# An antibody Fv against the loops of a DUF7053 protein

A site made largely of loops poses a mixed chemical problem. Exposed backbone groups need hydrogen-bond partners once water is displaced, nonpolar side chains need cover, and nearby charges must be accommodated. The target here, a DUF7053 domain-containing protein from Hypocreomycetidae, presented such a surface to an antibody Fv.

Target sequence: MSMFNTTAELQHKTPIPAGIPPSRGIELLRNHEFFIQCDPHMIKYELTATSSPEPTIPEERQQVATAPPKCYHVTDKVHALPAGLWDSDIKSTYEFIDIEKGVFVRIRSPMSTTMETIWQIQEAEDGSYELVEDIVIKCSRLLVGVVKNTCEAGWQGIHEKMVAKLQEA

Starting design: VH: EVQLQQSGAELVKPGASVKLSCTASGFTSTDYEEHWVKQRPEQGLEWIGRIYLEDGGIKYDPKFQGKATITADTSSNTAYLQLSSLTSEDTAVYYCARYADDIYWGQGTTLTVSS VL: DIVLTQSQKFMSTSVGDRVSVTCKASQNVNSFVAWYQQKPGQSPKALIYSTSIRSSGVPDRFTGSGSGTDFTLTISNVQSEDLAEYFCQQLYGTPLTFGGGTKLEIK

Predicted starting complex, target first:
């Protein structure tokens, strides 16, 4: 990997309505295909062979895999990037690793961009539950502002889709 | 250390073709773009196009379509700019640039088109 | 094509001064502007990208600012080695056009 990549960290939280057991949230987060479909820019996806070497969770994230990894090729259409870099369909590899309270996902994208996110159902101090995503972005300093802005523009819509799914009977 | 080394100066006749090269060192991946830029004293800097080294995807400024052909050989970490049907308007310095964690420029190649 | 206009072709300043080089885009380019320094007989060198992020090794007396259509490269405490031509480039839409350049002279 390039020694020139920079790192950015983001966190987003969304309250889960009362009456929804946290186990339903965890099951939803482990539904990899639903997760992929939450991306409004997604054109298509397909399950692929597990990456080689087998994906692992970075030790510093302090999470333990509960199932073997699953990998997908995902195609997105993205319009808000430096032209000529991401002016066409973007092909990424999604690496999913289920964890005790949700899922770890690593997205590998062009220009040596990776996004490593822990999605969890956590208990808040007041006893309610929250959907929490903890994101680590590694990418070129040319792209970090765009990638962060894209995450900040889109996260609420994604969380709303997940909460709406949890509220279905 | 990152470096882009371009091929030497070229003196060519009108109507001929030329192929300029740009070899990268100090990069560990081909997951980056290689750009080409033309510079003439009174015309400033003109973006010609780019190639994404990983998949060979190319984009050109329409003004250079048919004039310029950008290619790459990832095994040698080298990008190429071929210019065809040369005229005096093609006399310029041509730069390669690589968009990685930063923007790196080659030293330039002077092309002179003269009868 | 997106046109970048650097309205001043030439600027004169003195060592120690503060100078600003402007760049105006014909349409909104978000924050996707880079600045380059080109000294006589040399290739361009990147100074600033994404409007305000300095390239590696660039002194902090070089700063970038702006958004949308109006962008500025500011050189504080100008040094004699800053004698160069300065170009902006937009990275928002192909073709990735450059400004016409601003030549900075040191008195």
């Amino acid at each position: 990997m390039s020694m020139f990549n920079t790192t950015a960290e983001l966190q987003h939280k969304t309250p889960i309505p009362a009456g929804i057991p946290p186990s339903r949230g965890i099951e939803l987060l482990r539904n990899h295909e639903f997760f992929i479909q939450c991306d409004p820019h997604m054109i298509k996806y397909e399950l692929t062979a597990t990456s080689s070497p087998e994906p692992t969770i970075p030790e510093e994230r302090q999470q333990v895999a509960t199932a073997p990894p699953k990998c997908y090729h995902v195609t997105d259409k993205v319009h808000a990037l430096p032209a000529g870099l991401w002016d066409s369909d973007i092909k990424s590899t999604y690496e999913f690793i289920d964890i005790e309270k949700g899922v770890f996902v690593r997205i590998r994208s062009p220009m040596s961009t990776t996004m490593e996110t822990i999605w969890q159902i956590q208990e808040a101090e007041d006893g309610s539950y929250e959907l929490v995503e903890d994101i680590v972005i590694k990418c070129s300093r040319l792209l970090v502002g765009v990638v962060k802005n894209t995450c900040e523009a889109g996260w609420q819509g994604i969380h709303e889709k997940m909460v709406a799914k949890l509220q279905e009977a | 250390e990152v470096q882009l080394q371009q091929s030497g100066a070229e003196l060519v006749k009108p109507g001929a073709s030329v192929k300029l090269s740009c070899t990268a060192s100090g990069f560990t991946s081909t997951d980056y773009e290689e750009h080409w830029v033309k510079q003439r004293p009174e015309q400033g800097l003109e973006w010609i196009g780019r190639i994404y080294l990983e998949d060979g995807g190319i984009k050109y400024d329409p003004k250079f379509q048919g004039k310029a052909t950008i290619t790459a050989d990832t095994s040698s970490n080298t990008a190429y700019l071929q210019l065809s049907s040369l005229t005096s308007e093609d006399t310029a310095v041509y730069y390669c640039a690589r968009y990685a964690d930063d923007i790196y420029w080659g030293q330039g190649t002077t092309l002179t088109v003269s009868s | 094509d997106i046109v970048l206009t650097q309205s001043q072709k030439f600027m004169s300043t003195s060592v120690g001064d503060r100078v600003s080089v402007t760049c105006k885009a014909s349409q909104n380019v978000n924050s996707f502007v880079a600045w380059y320094q080109q000294k006589p007989g040399q290739s361009p060198k990147a100074l600033i990208y994404s409007t305000s992020i300095r390239s590696s090794g660039v002194p902090d007396r070089f700063t970038g600012s702006g958004s949308g259509t109006d962008f500025t490269l500011t050189i504080s405490n100008v040094q004699s080695e800053d004698l160069a031509e300065y170009f902006c480039q937009q990275l928002y839409g192909t073709p990735l056009t450059f400004g016409g350049g601003t030549k900075l002279e040191i008195k």

All structures and binding changes were computed by a model, and none was measured. Binder residues carry the prefix VH or VL, and residues without a prefix belong to the target. Numbering is sequential along each chain and follows no antibody scheme.

## The VH loops and the VL residues around G84

Round 1 combined VH A100Y with VL T94H. If tested, the pair was expected to come out behind the starting design. VH A100 had used its backbone to hydrogen-bond to S140, while VL T94 had only grazed G84. The variant could not be placed reliably on the target, so there were no new contacts to explain the loss, and the starting design was retained.

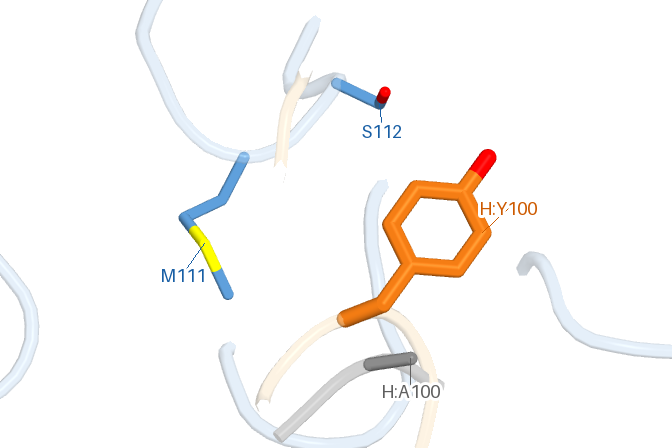
VH A100Y is shown with the old side chain in gray, the new one in orange, and target M111 and S112 in blue. Each close-up shows one of several predicted models, with close polar atoms joined by dashes; the description keeps to bonds found in a majority of the models.

Round 2 made VH E33Q and VL Y92D, and recognition of the target was predicted to improve greatly. VH Q33 kept the glutamate's hydrogen bond to the L85 backbone, but lay against M111 instead of L85. VL Y92 had merely brushed L81, P82 and A83, whereas VL D92 formed a backbone-to-backbone hydrogen bond with G84.

The neighbours shifted too. VH Y52 left P110 and the M111 backbone for W86, VH Y32 met S112, VH Y99 reached L85, and VL Y49 lost its hydrogen bond to R141. This suggested a better seating of the target loop around G84, although the round alone could not divide the credit. Both edits were carried forward.

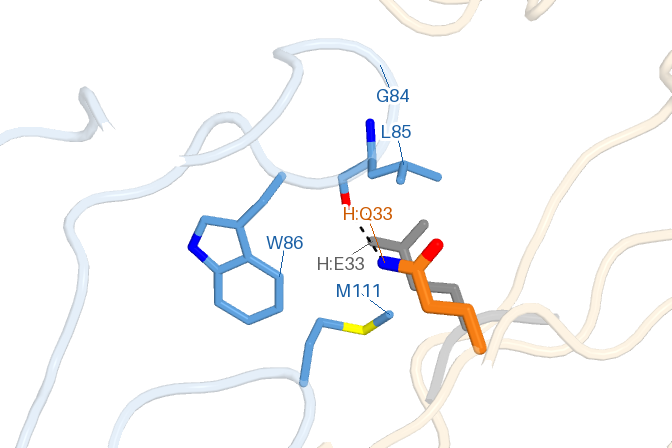
VH E33Q is shown with target G84, L85, W86 and M111.

Round 3 paired VH Y52L with VL S56R, and the modelled outcome was a strongly destabilized complex. VH L52 still touched W86, though leucine offers no flat aromatic face. VL R56 put a positive charge close to R141, which the serine had scarcely reached. Charge repulsion and the missing ring were both plausible causes, and a new salt bridge from VH R50 to D87 did not rescue the pair. Neither edit was kept.

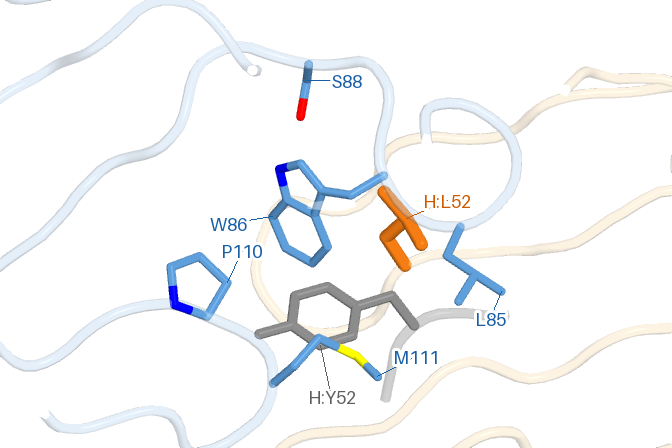
VH Y52L is shown with target L85, W86, S88, P110 and M111.

Round 4 tried VH Q33D. By the model's reckoning, this variant was a far weaker binder than the best design so far. VH Q33 had bonded to the L85 backbone and rested against M111, but no dependable structure emerged for the aspartate. A shorter, charged side chain without an amide donor may have been unable to serve both partners. Glutamine stayed.

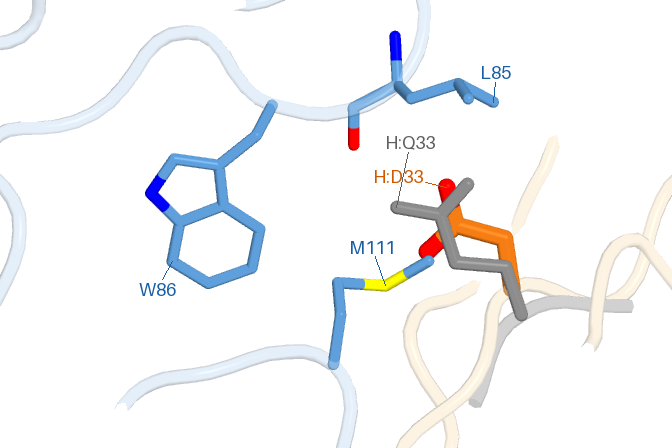
VH Q33D appears beside target L85, W86 and M111.

Round 5 made VL D92Y, and the prediction placed it far below the best design so far. The restored tyrosine made its backbone hydrogen bond with A83 instead of G84, and VL R54 lost a backbone bond to R141. Because this reversal left VH Q33 in place, it showed that VL D92 mattered in its own right. The aspartate, which was retained, probably helped by influencing how the two backbones met.

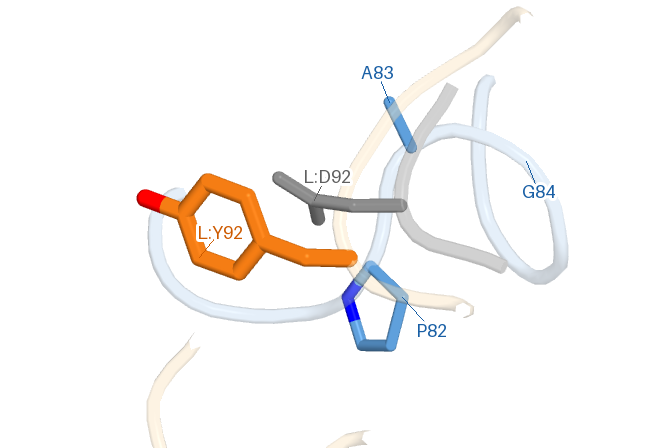
VL D92Y is shown with target P82, A83 and G84.

Round 6 combined VH G26S with VL T94K, and computed binding was essentially unaltered. Neither residue at VH 26 made a lasting contact. VL K94 kept the threonine's contact with G84 and added a salt bridge to D87, while VH Y32 lost touch with S112. An exposed salt bridge often does little more than repay the cost of removing water from its charges, which may have applied here. The edits were not adopted.

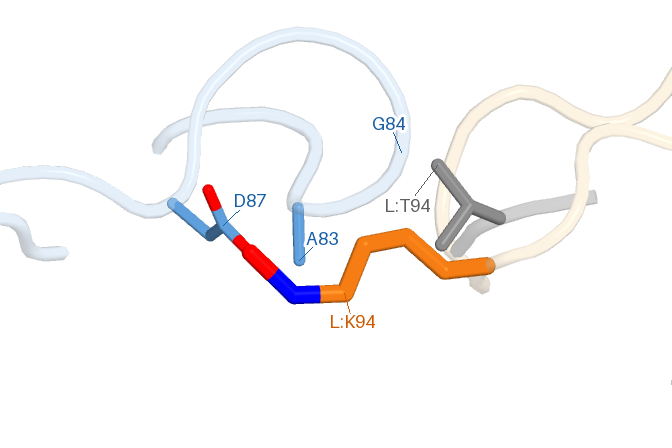
VL T94K is shown with target A83, G84 and D87.

## The first loop of each chain and the second loop of VL

Round 7 introduced VL F32D, which was expected to fall behind the best design so far if tested. VL F32 had lain against both P82 and V146, but the aspartate reached only P82. The likely cost was a charge beside a nonpolar patch, together with the lost cover for V146. The edit was dropped.

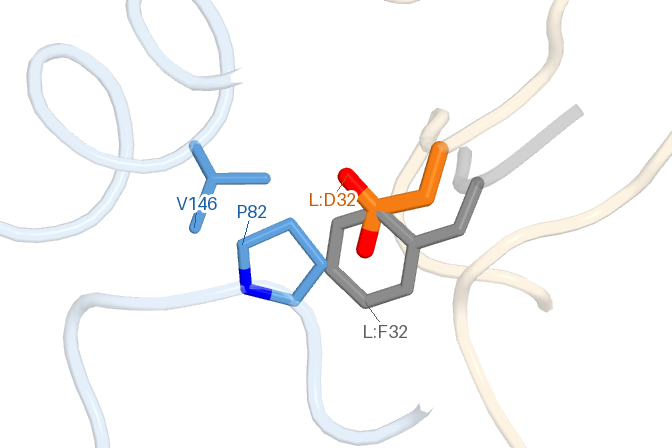
VL F32D appears with target P82 and V146.

Round 8 made VL R54A, and recognition was predicted to continue about as before. The hydrogen bond from this position to R141 came from the binder's backbone, so alanine made it just as arginine had. The long side chain apparently contributed little. With no clear gain, VL R54 remained.

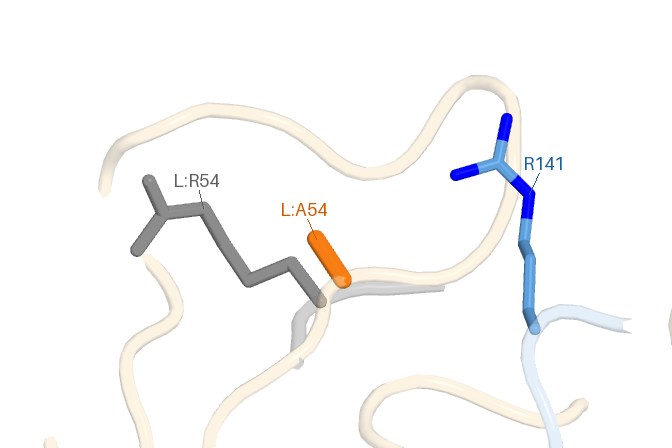
VL R54A is shown beside target R141.

Round 9 tried VH D31N, which destabilized the modelled complex. VH D31 had touched P110 and M111 and hydrogen-bonded to the backbone of M111 and S112. Asparagine still engaged all of them, with rearranged bonds to S112, and VH F27 and VH Y52 gained contacts as well. The contacts therefore did not explain the loss, although a carboxylate may simply have been the better acceptor for backbone NH groups. Aspartate was kept.

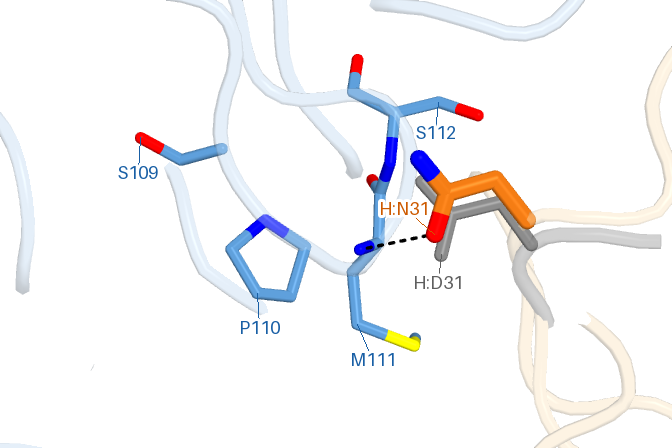
VH D31N is shown with target S109, P110, M111 and S112.

## The nonpolar surface around L85, L142 and V146

Round 10 brought together VH Y99W, VL S50Y and VL S55D. By the model's reckoning, the variant was a stronger binder than the best design so far. VH W99 covered L85 and L142 as the tyrosine had, but with a larger ring system. VL Y50 traded the serine's hydrogen bond to the L142 backbone for contact with G145 and V146 and a hydrogen bond to N149. VL D55, like the serine before it, only skimmed R141.

Elsewhere, VH D102 gained a salt bridge to R141 and VH D101 a backbone bond to S140, while VL R54 and VL L91 lost backbone bonds. Greater burial of nonpolar surface was a reasonable explanation, but no edit was isolated. All three were carried forward.

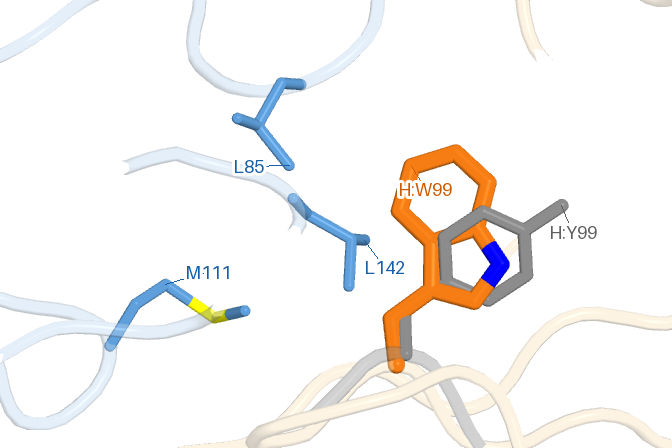
VH Y99W is shown with target L85, M111 and L142.

Round 11 made VL F32V, and the prediction placed it above the best design so far. Where phenylalanine had touched P82 and V146, valine touched L85 and V146. VL L91 also reached L85, although VL Y50 lost its bond to N149. Taken with round 7, this suggested that the position needed nonpolar character more than size, and that a compact side chain let L85 settle closer. Valine was adopted.

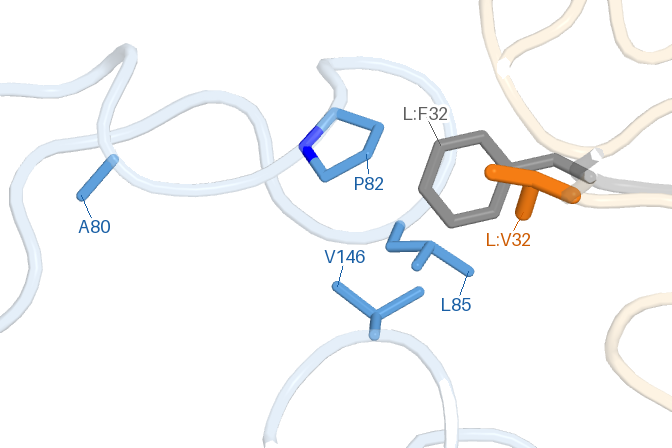
VL F32V appears with target A80, P82, L85 and V146.

## The target's N-terminus, R141 and the contacts at G84

Round 12 made VH D101E, for which the model computed tighter binding. Both residues used their backbone to bond to S140 and R141. Aspartate had otherwise touched only F4, whereas glutamate lay along M3, F4 and N5, and VH V2 also met M3. The extra methylene seemed to extend the side chain's reach without disturbing its backbone anchor. The edit was carried forward.

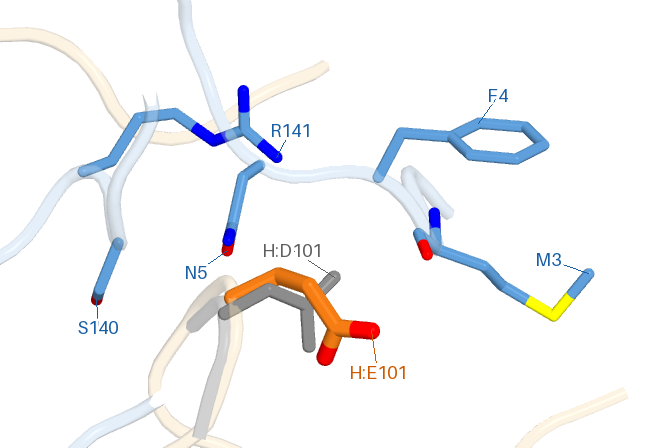
VH D101E is shown with target M3, F4, N5, S140 and R141.

Round 13 tried the framework edit VL Y49T. If tested, it was expected to trail the best design so far. VL Y49 had rested against R141 and L142, while threonine kept L142 and hydrogen-bonded to the R141 backbone. VH E101 gained a salt bridge to R141 but left M3, and VL I53 moved from V144 to R141. The new polar contacts apparently could not replace the broad surface of the ring, and tyrosine stayed.

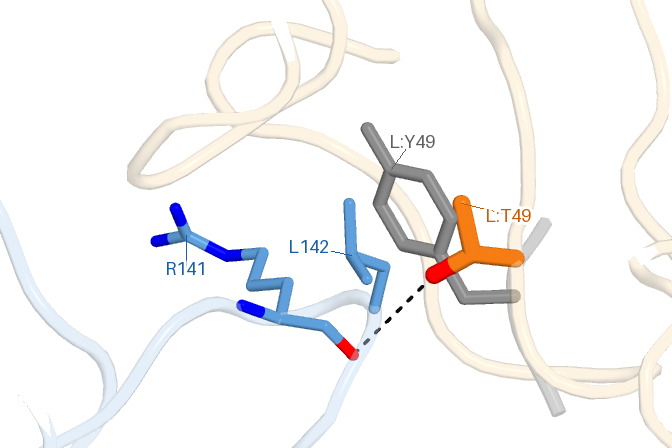
VL Y49T is shown beside target R141 and L142.

Round 14 made VL L91V, and recognition was predicted to deteriorate. Valine preserved the leucine's contact with L85, and it also touched G84 and formed a backbone bond with it. However, VH V2 and VH E101 both lost M3, and VL I53 lost V144. The shorter side chain may have drawn the binder toward G84 at the expense of more distant contacts. Leucine was retained.

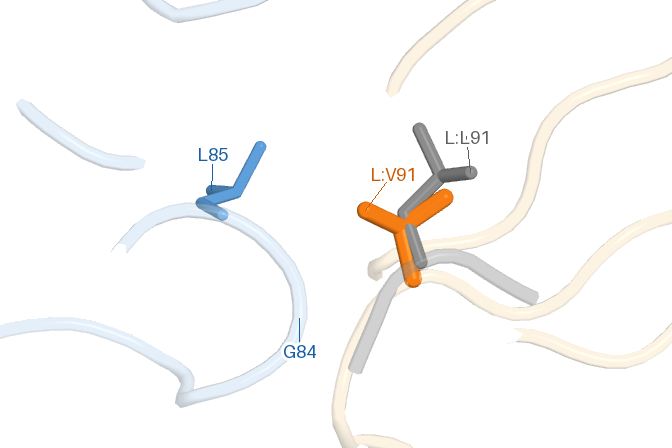
VL L91V appears with target G84 and L85.

Round 15 paired VH E101N with VL S52F, and the modelled outcome was a less stable complex. VH N101 kept the backbone bonds to S140 and R141 and added a bond to the F4 backbone, but no longer reached N5. VL 52 made no lasting contact before or after, and VL I53 lost V144. Shorter reach at VH 101 would agree with round 12, though an indirect effect of VL F52 could not be excluded. Both edits were discarded.

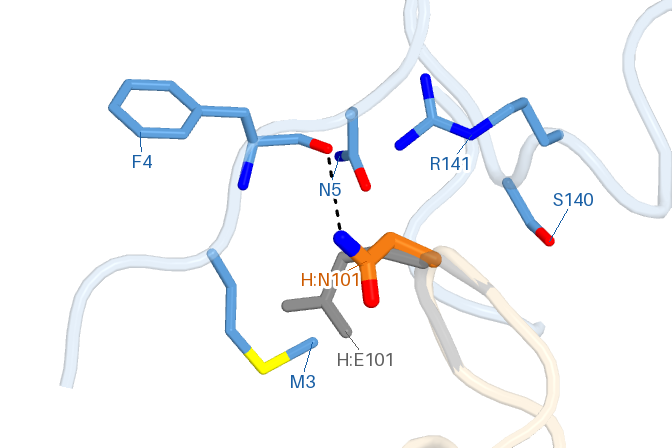
VH E101N is shown with target M3, F4, N5, S140 and R141.

Round 16 tried VL L96I, which the model reckoned a weaker binder than the best design so far. Both isomers lay against G84. VL L91 gained a backbone bond to G84, and VH D31 lost contact with P110. These small shifts did not clearly explain the result, though branching nearer the backbone may have altered the fit. Leucine stayed.

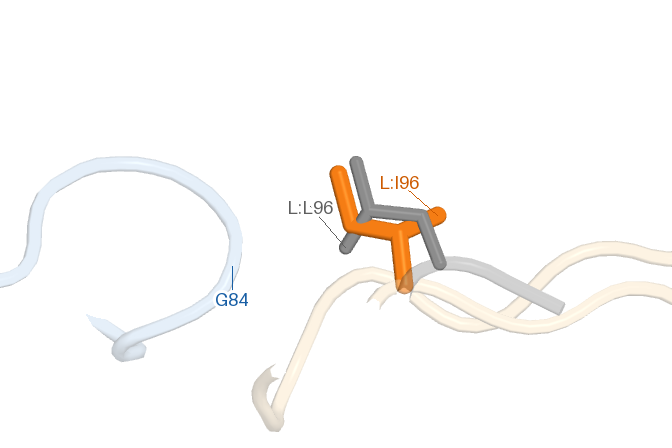
VL L96I is shown beside target G84.

## The interface as a whole

The best design overall came from round 12 and was predicted to bind far better than the start. It carried VH E33Q, VH Y99W and VH D101E, together with VL F32V, VL S50Y, VL S55D and VL Y92D, and its interface was modelled with confidence.

Final design: VH: EVQLQQSGAELVKPGASVKLSCTASGFTSTDYQEHWVKQRPEQGLEWIGRIYLEDGGIKYDPKFQGKATITADTSSNTAYLQLSSLTSEDTAVYYCARWAEDIYWGQGTTLTVSS VL: DIVLTQSQKFMSTSVGDRVSVTCKASQNVNSVVAWYQQKPGQSPKALIYYTSIRDSGVPDRFTGSGSGTDFTLTISNVQSEDLAEYFCQQLDGTPLTFGGGTKLEIK

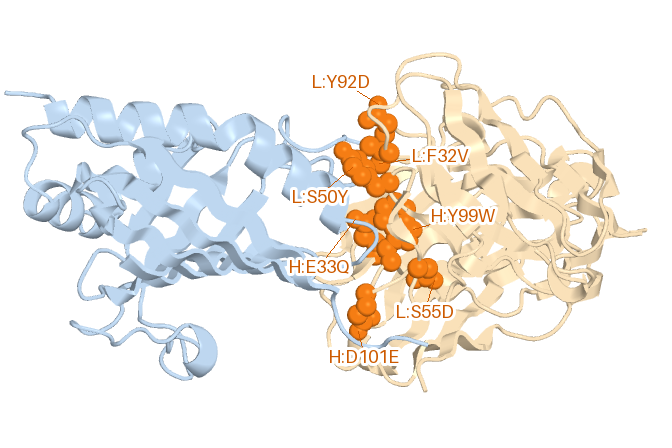
The whole final complex is shown with the target in pale blue, the binder in pale orange, and side chains that differ from the start as orange spheres.

The predictions favored nonpolar cover for L85, L142 and their surroundings. In the final model, VH W99 spanned both leucines, VL L91 met L85, and the compact VL V32 sat against P82 and L85. Aromatic rings served nearby, with VL Y49 on R141 and L142, VL Y50 on G145 and V146, and VH Y52 on W86. At VL 96, facing G84, leucine was preferred to isoleucine.

For the exposed loop backbone, they favored aspartate at VH 31 for M111 and S112, glutamine at VH 33 for L85, and aspartate at VL 92, whose own backbone paired with A83 and G84. The backbones of VH A100 and VH E101 held S140, and the glutamate was long enough to lie along the target's N-terminus. VH R50 and VH D102 supplied opposite charges for D87 and R141.

The predictions argued against aspartate at VL 32 or VH 33, tyrosine at VL 92, and smaller side chains at VL 49 or VL 91. Less certainly, since these came in paired edits, they also discouraged bulk at VH 100 and a positive charge at VL 56 beside R141. An added hydrogen bond or salt bridge was not enough to improve predicted binding, which appeared to depend more on how the whole interface fitted together.